# Reading an interface: a minibinder against an NTF2-family protein

The target is a nuclear transport factor 2 family protein from Actinomycetota, and the chain shown may be one domain of it. The binder is a minibinder of 66 residues.

Target sequence: MSVHDDLLELERAAWKAFSSDGDSAAAFYEQVLARHVLMLLPGGLVIDDRAQIVDSMRGAPWTSFELSNERVLQLTEGSAVGAYQATARRGKSDYTALFNSTYVREGDSWRLAVHQQTPV

Starting binder sequence: LTEADRQKILDFAREELNSSGDVVLDDEPFYFNDTTYYRVRLGDRYYAVLVIGDFDDLWLFELEAQ

In silico complex, binder last:
Amino acid sequence: MSVHDDLLELERAAWKAFSSDGDSAAAFYEQVLARHVLMLLPGGLVIDDRAQIVDSMRGAPWTSFELSNERVLQLTEGSAVGAYQATARRGKSDYTALFNSTYVREGDSWRLAVHQQTPV
Amino acid sequence: LTEADRQKILDFAREELNSSGDVVLDDEPFYFNDTTYYRVRLGDRYYAVLVIGDFDDLWLFELEAQ
């Protein structure tokens, strides 16, 4: 499978976890986060502590999501960026944003190092 | 954001910031994946209040934007 397909499969799996009950989102990030991480989030929120990021993934599940305009930019053999628009819905809430997920190779796995959201 | 949930966020922020008033809550939700957070302001300082679980816990982070 191509790097393009690998990264987008990871991002779709992430959104399935964000849309599942229980600790699914935290469990997914426990497996996927790189050793060193940086989250740049709307409103000026920055989190770079791996354990805090994992433990914060205990929100409420989305009832639906759609990814579109998917792009992958491979920077090196061991680093690549997946970017896309996501629209997610929960009750009467509706969220649309552009996403950047930067992955690095750690051993045989792609691991999420940088994540950024730009609400639209 | 229900009035009850709004009050929970305000009470938490006032306690964490040791303030009896002047905490202003922005009703606009922000999202970190599945986790919702809200921006609060005390004077010229801004904070995010993350809602963990179904209000099982609240976490406060100081924001880097000014």

Structures and outcomes alike are computed: each change in binding reported below is what a model predicts, not something anyone has observed.

## The site

The target offered three kinds of surface. One was a greasy strand edge, L41 to I47, interrupted by the bare backbone of G43 and G44. The second was a pocket lined by aromatic and nonpolar side chains, including F18, M57, W62 and F99. The third was a polar rim: D55, S56, R58 and G59, with R90 and S93 nearby.

The starting binder met these mainly with strands. Its F32 sat on the target's L41, I47 and M57, and its F61 lay over L45, I47 and Q52. In the binder's loop after strand 2, N33 reached into the pocket and hydrogen-bonded to Y29, H115 and Q117, while D34 bonded to the backbone of G59. The side chain of T35 bonded to the backbone of S56 and G59. Near the binder's C-terminus, L63 packed on G44 and L45, and E64 paired backbone to backbone with G44.

Substitutions were tried in turn on the baseline, the best design so far. A design replaced the baseline only if it was predicted to bind better; otherwise its substitutions were dropped.

## Y37M/D57R

Y37, on the binder's strand 3, packed on the target's P42 and L45, and its side chain hydrogen-bonded to the backbone of P42. D57, on strand 5, had no steady contact with the target. Taken together, Y37M/D57R appeared to favor binding, by prediction, and both substitutions were carried into the new baseline. M37 kept only L45, and R57 still touched nothing steadily. Nearby, the binder's F32 gained L45, while the backbones of Y31 and N33 gained hydrogen bonds to Y95 and Q117. A flexible, nonpolar methionine probably suited greasy L45, but the pair was not separated.

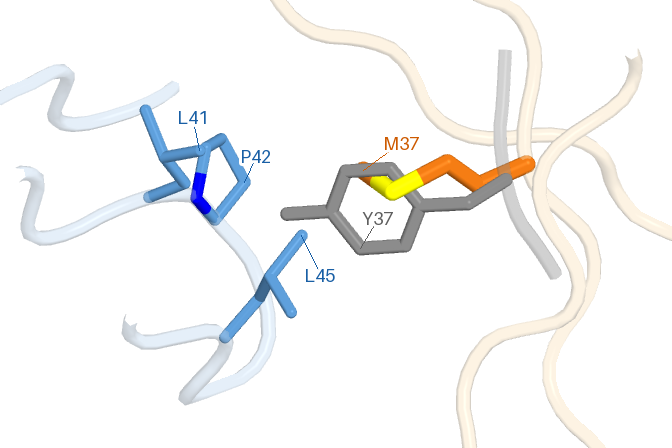
Close-up of Y37M, with the old side chain in gray, the new one in orange and the target's L41, P42 and L45 in blue. Dashes in these pictures mark polar contacts in a single prediction; the text follows the consensus of the predictions, so the two can differ.

## T35V/M37Y

T35, on strand 3, used its side chain to hydrogen-bond to the backbone of the target's S56. M37 packed on L45; M37Y restored the starting residue there. Binding verdict for T35V/M37Y in the binder: much worse, as modelled. Y37 recovered its bond to the backbone of P42, but V35 could only pack on S56 and M57. Valine has no hydroxyl, so the lost hydrogen bond is a likely part of the cost, alongside the loss of M37.

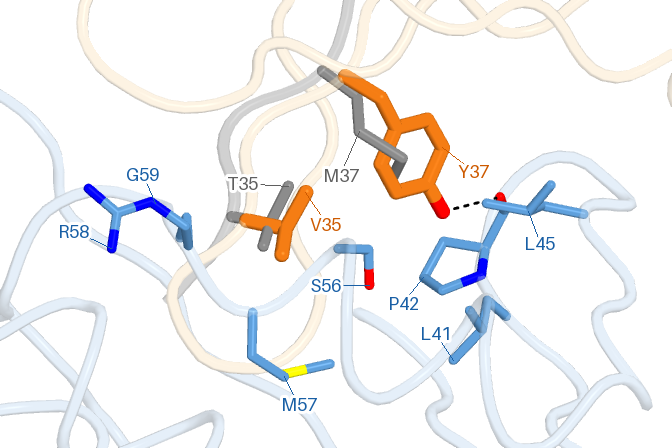
Close-up of T35V and M37Y against the target's L41, P42, L45, S56, M57, R58 and G59.

## F30H/E64A

F30, on strand 2, packed on the target's P42. E64, in the C-terminal loop, paired its backbone with that of G44 and packed on V46. The annotation for F30H/E64A would read: probably a much worse binder. H30 still covered P42 and added G43, whereas A64 only grazed G44. The binder's M37 also moved off L45 and onto G43. The weakened hold at position 64 may explain much of the loss, though the contacts cannot divide it between the two substitutions.

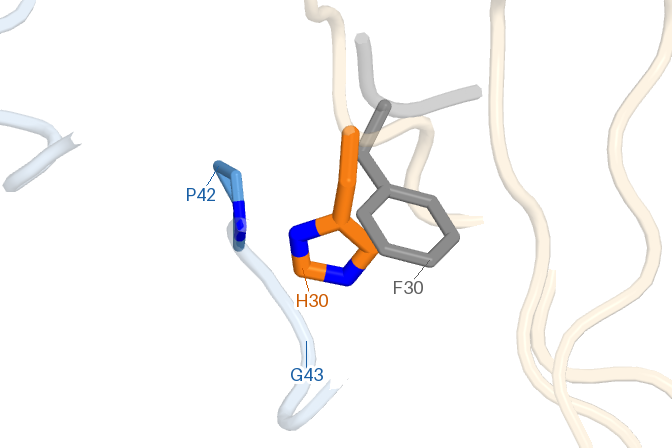
Close-up of F30H beside the target's P42 and G43.

## N33F/E64K

N33, in the loop, packed on the target's F18 and M57, and its side chain hydrogen-bonded to Y29 and Q117. E64 held G44 and V46 as before. Judged against the baseline, N33F/E64K was predicted to confer strongly diminished binding to the target. F33 touched more greasy surface, including M39 and F99, but lost the side-chain hydrogen bonds. K64 kept the backbone pairing with G44 and gave up V46. The pocket is nonpolar in places, yet it probably also needs a polar partner for Y29 and Q117.

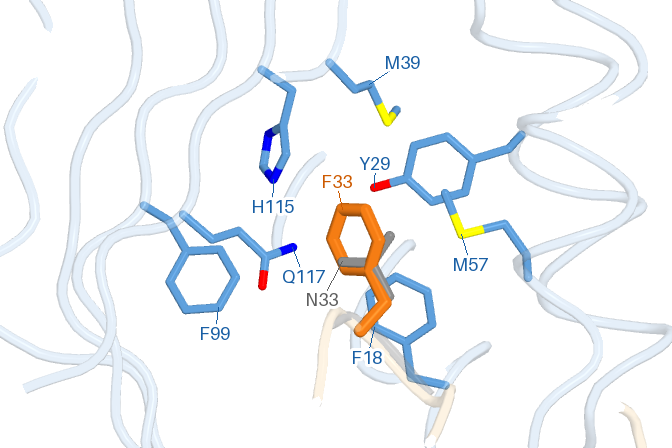
Close-up of N33F with the target's F18, Y29, M39, M57, F99, H115 and Q117.

## F32M/F61T

F32, on strand 2, packed on the target's L41, L45 and M57. F61, on strand 5, packed on L45, I47 and Q52. Taken together, F32M/F61T appeared to disfavor binding by a wide margin in the model. M32 stayed on L41 and M57 but left L45, and T61 had only slight contact with L45. Threonine is smaller and more polar than phenylalanine, so it probably left the greasy strand poorly covered; how much F32M added is unclear.

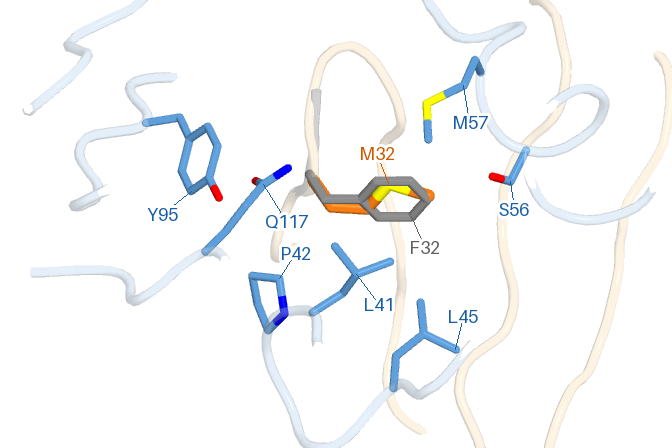
Close-up of F32M with the target's L41, P42, L45, S56, M57, Y95 and Q117.

## F30Y/L63F

F30 packed on the target's P42, and L63, in the C-terminal loop, on G43, G44 and L45. Binding verdict for F30Y/L63F in the binder: predicted much worse. Locally this is puzzling, since Y30 kept P42 and gained G43, and F63 touched the same residues as L63. The losses lay elsewhere: the binder's F32 left L45, the backbone of N33 lost Q117, and I52 left S56. The larger side chains may have shifted the binder slightly, but the contacts do not settle it.

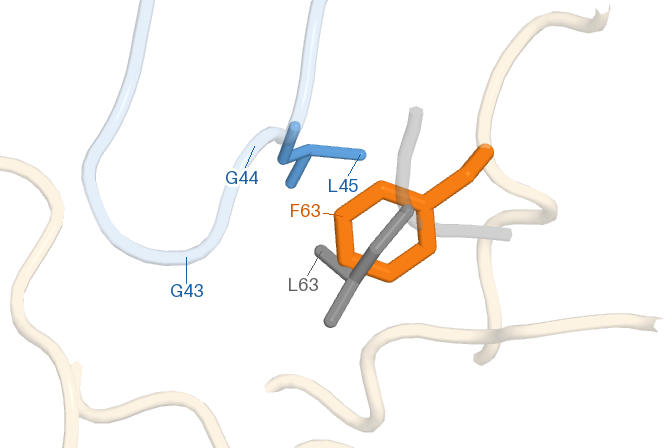
Close-up of L63F over the target's G43, G44 and L45.

## D34E/L63F

D34, in the loop, packed on the target's F18 and G59, and its side chain hydrogen-bonded to the backbone of G59. Its own backbone bonded to A60 and R90. L63 packed on G43, G44 and L45. The annotation for D34E/L63F would read: probably a worse binder, though not drastically so. E34 reached the backbone of both R58 and G59 and kept R90, but lost the backbone pairing with A60. F63 again matched the contacts of L63. Glutamate keeps the charge but is longer, which may have disturbed the loop; the binder's Y31 also lost its hydrogen bonds to S93 and Y95.

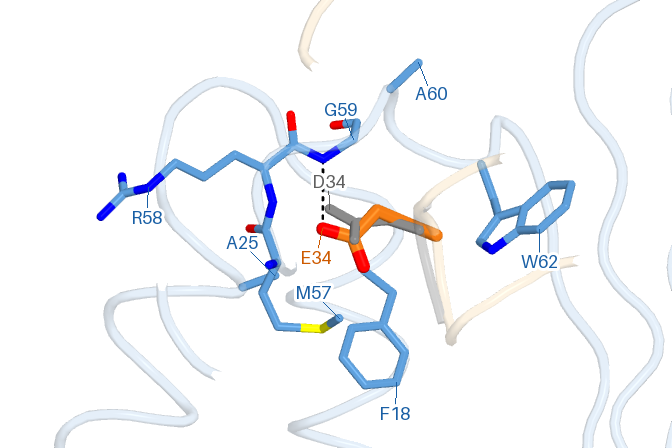
Close-up of D34E near the target's F18, A25, M57, R58, G59, A60 and W62.

## M37L/L63A

M37 packed on the target's L45, and L63 on G43, G44 and L45. Judged against the baseline, M37L/L63A was expected to confer much weaker binding to the target. L37 made only slight contact with P42 and L45, and A63 kept G44 alone. The binder's F32 left L45 too. Alanine is much smaller than leucine, so the nonpolar cover over L45 probably thinned, with L37 failing to make up for it.

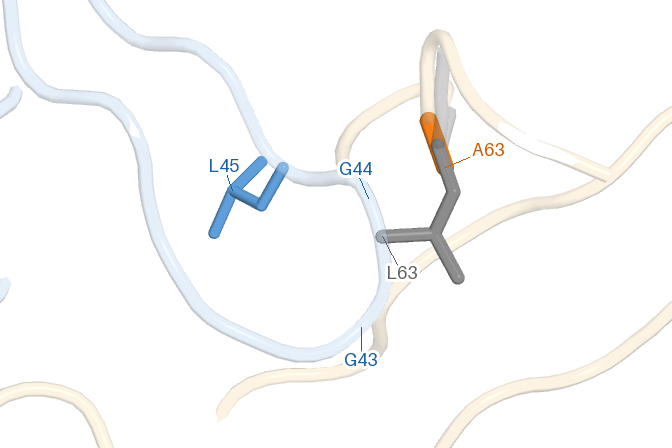
Close-up of L63A over the target's G43, G44 and L45.

## M37F/L63E

This design changed the same two positions, whose old side chains both covered the target's L45. Taken together, M37F/L63E appeared to disfavor binding strongly, again by prediction. The model could not settle on a placement for the binder, so there were no new contacts to interpret. A charged glutamate is a poor match for nonpolar L45, which is a plausible but unproven reason.

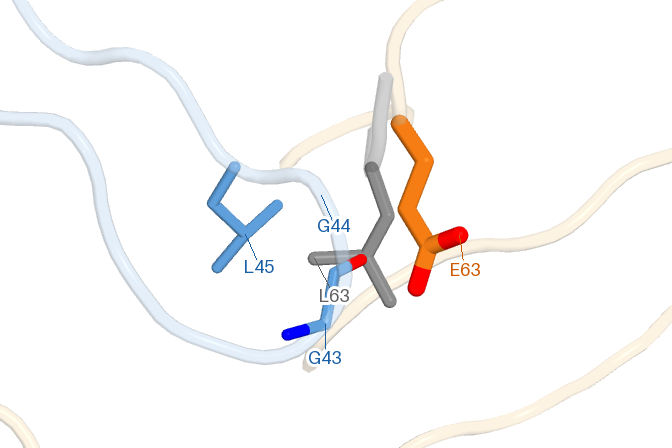
Close-up of L63E over the target's G43, G44 and L45.

## F32L/L63V

F32 packed on the target's L41, L45 and M57, and L63 on G43, G44 and L45. Binding verdict for F32L/L63V in the binder: much worse, by the model's estimate. The binder's position was again uncertain, which leaves the cause open. Both replacements were nonpolar but smaller, so a loss of buried bulk is a reasonable guess.

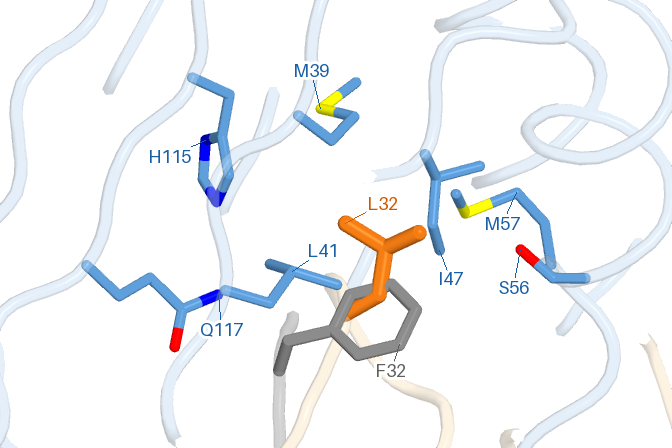
Close-up of F32L with the target's M39, L41, I47, S56, M57, H115 and Q117.

## M37V/L63H

M37 packed on the target's L45, and L63 on G43, G44 and L45. The annotation for M37V/L63H would read: probably a much worse binder. V37 hardly reached L45. H63 gained side-chain hydrogen bonds to the backbone of G43 and G44 but no longer packed on L45. In the model, those new polar contacts evidently did not make up for the nonpolar cover lost at both positions.

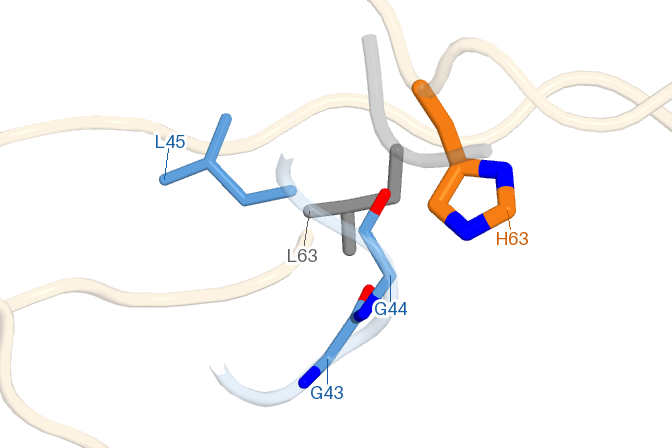
Close-up of L63H over the target's G43, G44 and L45.

## M37F/E64T

M37 packed on the target's L45. E64 paired its backbone with G44 and packed on V46. Judged against the baseline, M37F/E64T was predicted to confer diminished binding to the target, a plain rather than a large loss. F37 was placed clearly this time, on P42 and L45, while T64 lost all steady contact. The broken hold on G44 and V46 is the likelier cost, although F37 may have contributed.

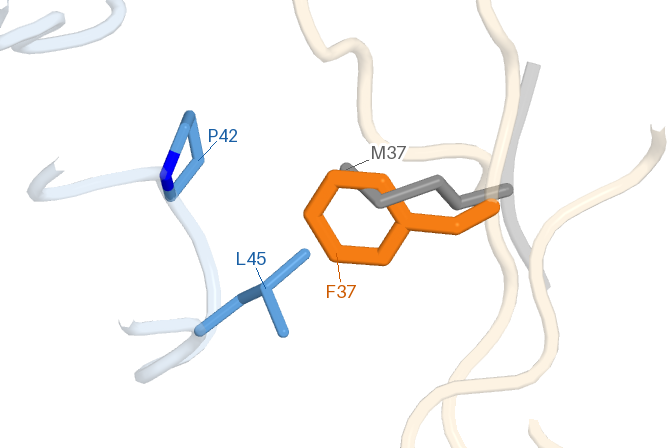
Close-up of M37F beside the target's P42 and L45.

## N33G/D34P

N33 filled the target's pocket near F18 and M57 and hydrogen-bonded to Y29 and Q117. D34 bonded to the backbone of G59, and its backbone bonded to A60 and R90. Taken together, N33G/D34P appeared to disfavor binding strongly in the prediction. G33 kept only a backbone hydrogen bond to W62. P34 still packed on F18, M57 and G59, and its backbone kept R90. Glycine has no side chain to fill the pocket or bond within it, so N33G is a likely contributor.

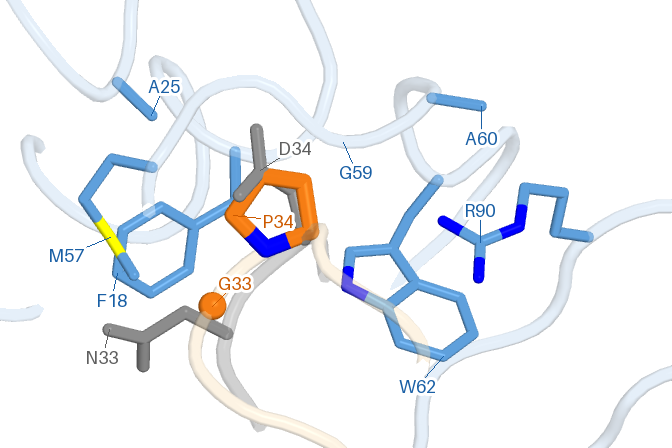
Close-up of N33G and D34P near the target's F18, A25, M57, G59, A60, W62 and R90.

## F32M/R39Y

F32 packed on the target's L41, L45 and M57, while R39, on strand 3, had no steady target contact. Binding verdict for F32M/R39Y in the binder: predicted much worse. No reliable placement emerged, so the contacts cannot explain the result. Losing the aromatic ring at position 32 is one candidate, but R39Y cannot be excluded.

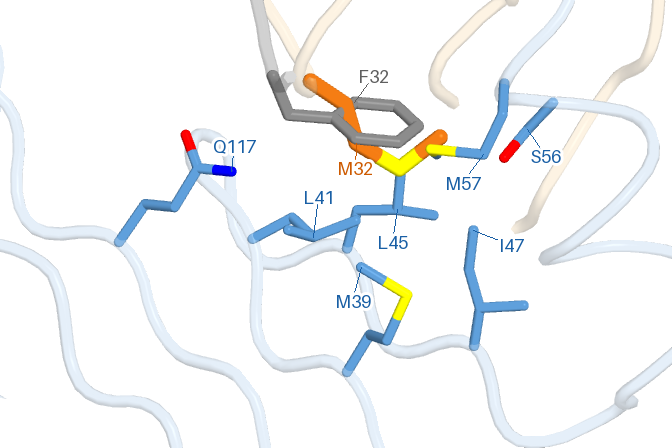
Close-up of F32M with the target's M39, L41, L45, I47, S56, M57 and Q117.

## T36I/I52E

T36, on strand 3, hydrogen-bonded through its side chain to the target's R90. I52, on strand 4, packed on S56 and R58. The annotation for T36I/I52E would read: probably a much worse binder. The model lost track of how the binder sat. Isoleucine cannot replace threonine's hydrogen bond, which may have mattered. Glutamate near R58 might have looked attractive on charge alone, but the pair gave no sign of a benefit.

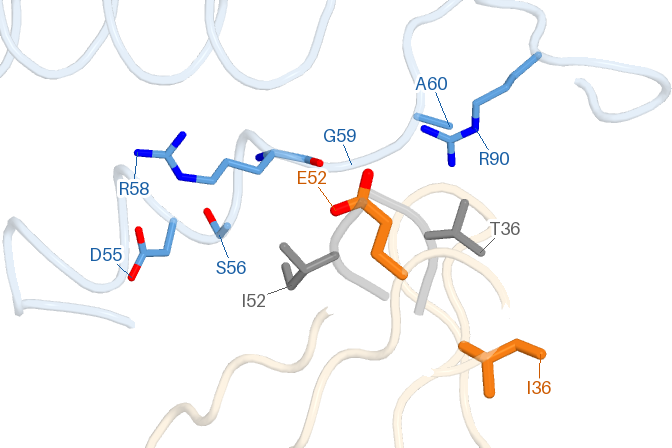
Close-up of T36I and I52E near the target's D55, S56, R58, G59, A60 and R90.

## D34P/W59M

D34 again held the target's G59, A60 and R90. W59, on strand 5, packed on Q52 and D55. Judged against the baseline, D34P/W59M was predicted to confer improved binding to the target, and both substitutions joined Y37M and D57R in the new baseline. P34 packed on F18, M57 and G59, and its backbone kept R90, though the bonds to G59 and A60 were gone. M59 held Q52 and D55 and added S56. With N33 intact, its side chain now packed on W15 and hydrogen-bonded to W62. Nonpolar proline probably suits F18 and M57, but the credit cannot be divided between D34P and W59M.

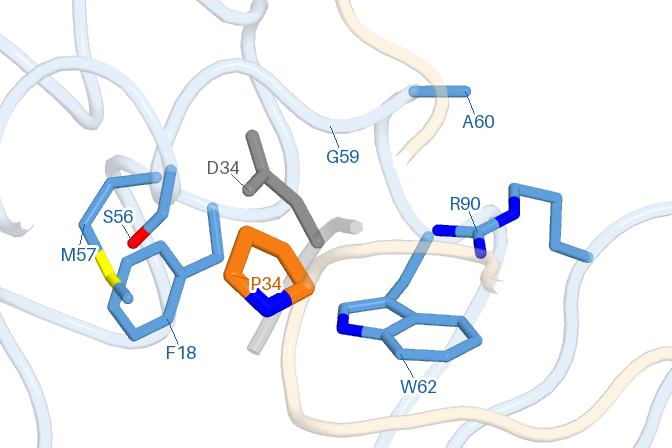
Close-up of D34P near the target's F18, S56, M57, G59, A60, W62 and R90.

## L63A/E64A

In the new baseline, L63 packed on the target's G44 and L45, and E64 paired with the backbone of G44 and packed on V46. Taken together, L63A/E64A appeared to disfavor binding, a plain loss by prediction. A63 only brushed G43, G44 and L45, and A64 packed on G44 without the backbone pairing. The binder's F32 also left L45. Two small side chains probably covered this edge too thinly.

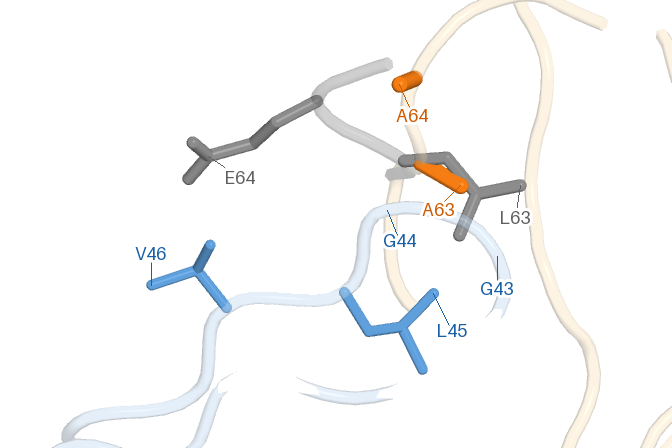
Close-up of L63A and E64A over the target's G43, G44, L45 and V46.

## T35V/D56E

T35 hydrogen-bonded through its side chain to the backbone of the target's S56, and D56, on strand 5, had no steady target contact. Binding verdict for T35V/D56E in the binder: much worse, as computed. V35 made only faint contact with S56 and R90, and E56 still touched nothing steadily. The binder's F32 and L50 also left S56. The missing threonine hydroxyl is the likelier cause, since position 56 made no steady contact before or after.

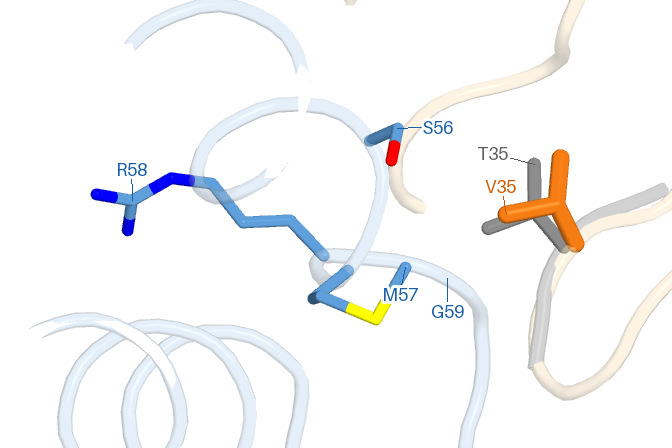
Close-up of T35V near the target's S56, M57, R58 and G59.

## F32I/T35H

F32 now packed on the target's L41, P42, L45, S56 and M57, and T35 bonded to the backbone of S56. The annotation for F32I/T35H would read: probably a much worse binder. The modelled placement was too uncertain to read contacts from. Isoleucine is nonpolar but lacks the aromatic ring, which may have weakened the center of the interface; T35H clouds the comparison.

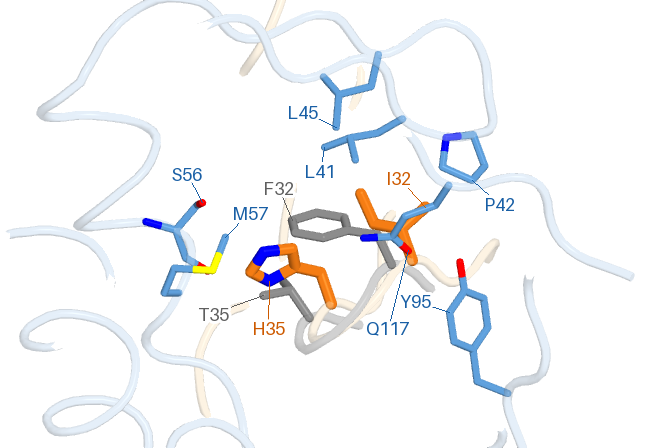
Close-up of F32I and T35H with the target's L41, P42, L45, S56, M57, Y95 and Q117.

## The best design

The best design was therefore the baseline set by D34P/W59M. It differed from the start by D34P, Y37M, D57R and W59M, and was predicted to bind better than the start. In its final model, R57 formed a salt bridge with the target's D55, although it also sat close to the like-charged R58.

Final binder sequence: LTEADRQKILDFAREELNSSGDVVLDDEPFYFNPTTMYRVRLGDRYYAVLVIGDFDRLMLFELEAQ

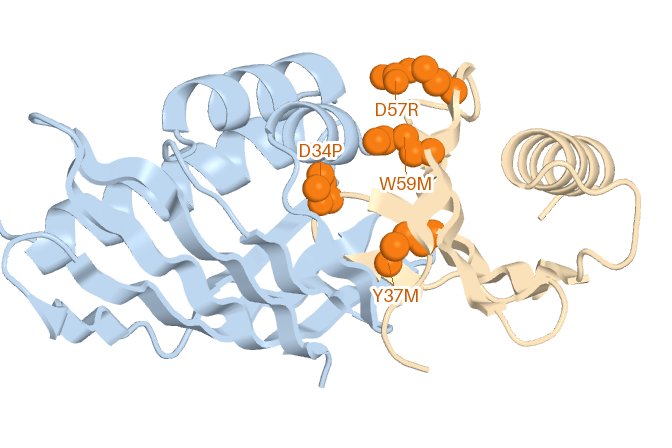
The whole final complex, with the target in pale blue, the binder in pale orange and the side chains that differ from the start as orange spheres.

## What this target wants from a binder

The predictions favor a large aromatic side chain at binder position 32, over the target's L41, L45 and M57. Methionine, leucine and isoleucine all fared much worse there, though always with a second substitution. F61 appears to extend the same cover over L45 and I47; its one replacement, threonine, was also tested in a pair.

Position 33 seems to need a side chain that both fills the pocket and hydrogen-bonds. Asparagine did both, while phenylalanine lost the side-chain bonds and glycine lost the side chain. Next to it, proline at 34 was favored when N33 was kept and W59M was present, but not alongside N33G.

Threonine at 35 looks valuable for its bond to the backbone of S56: valine fared much worse in two different pairings, and histidine did no better. T36 probably helps by bonding to R90, on thinner evidence.

Along the strand edge, methionine at 37 and leucine at 63 were the best choices seen, both over L45. At 63, smaller, polar, charged and bulkier aromatic replacements all came with losses, never in isolation. E64 is best kept for its hold on G44 and V46.

The predictions advise against trading nonpolar bulk for small or charged groups over L45, and against giving up hydrogen bonds for extra grease in the pocket or beside S56.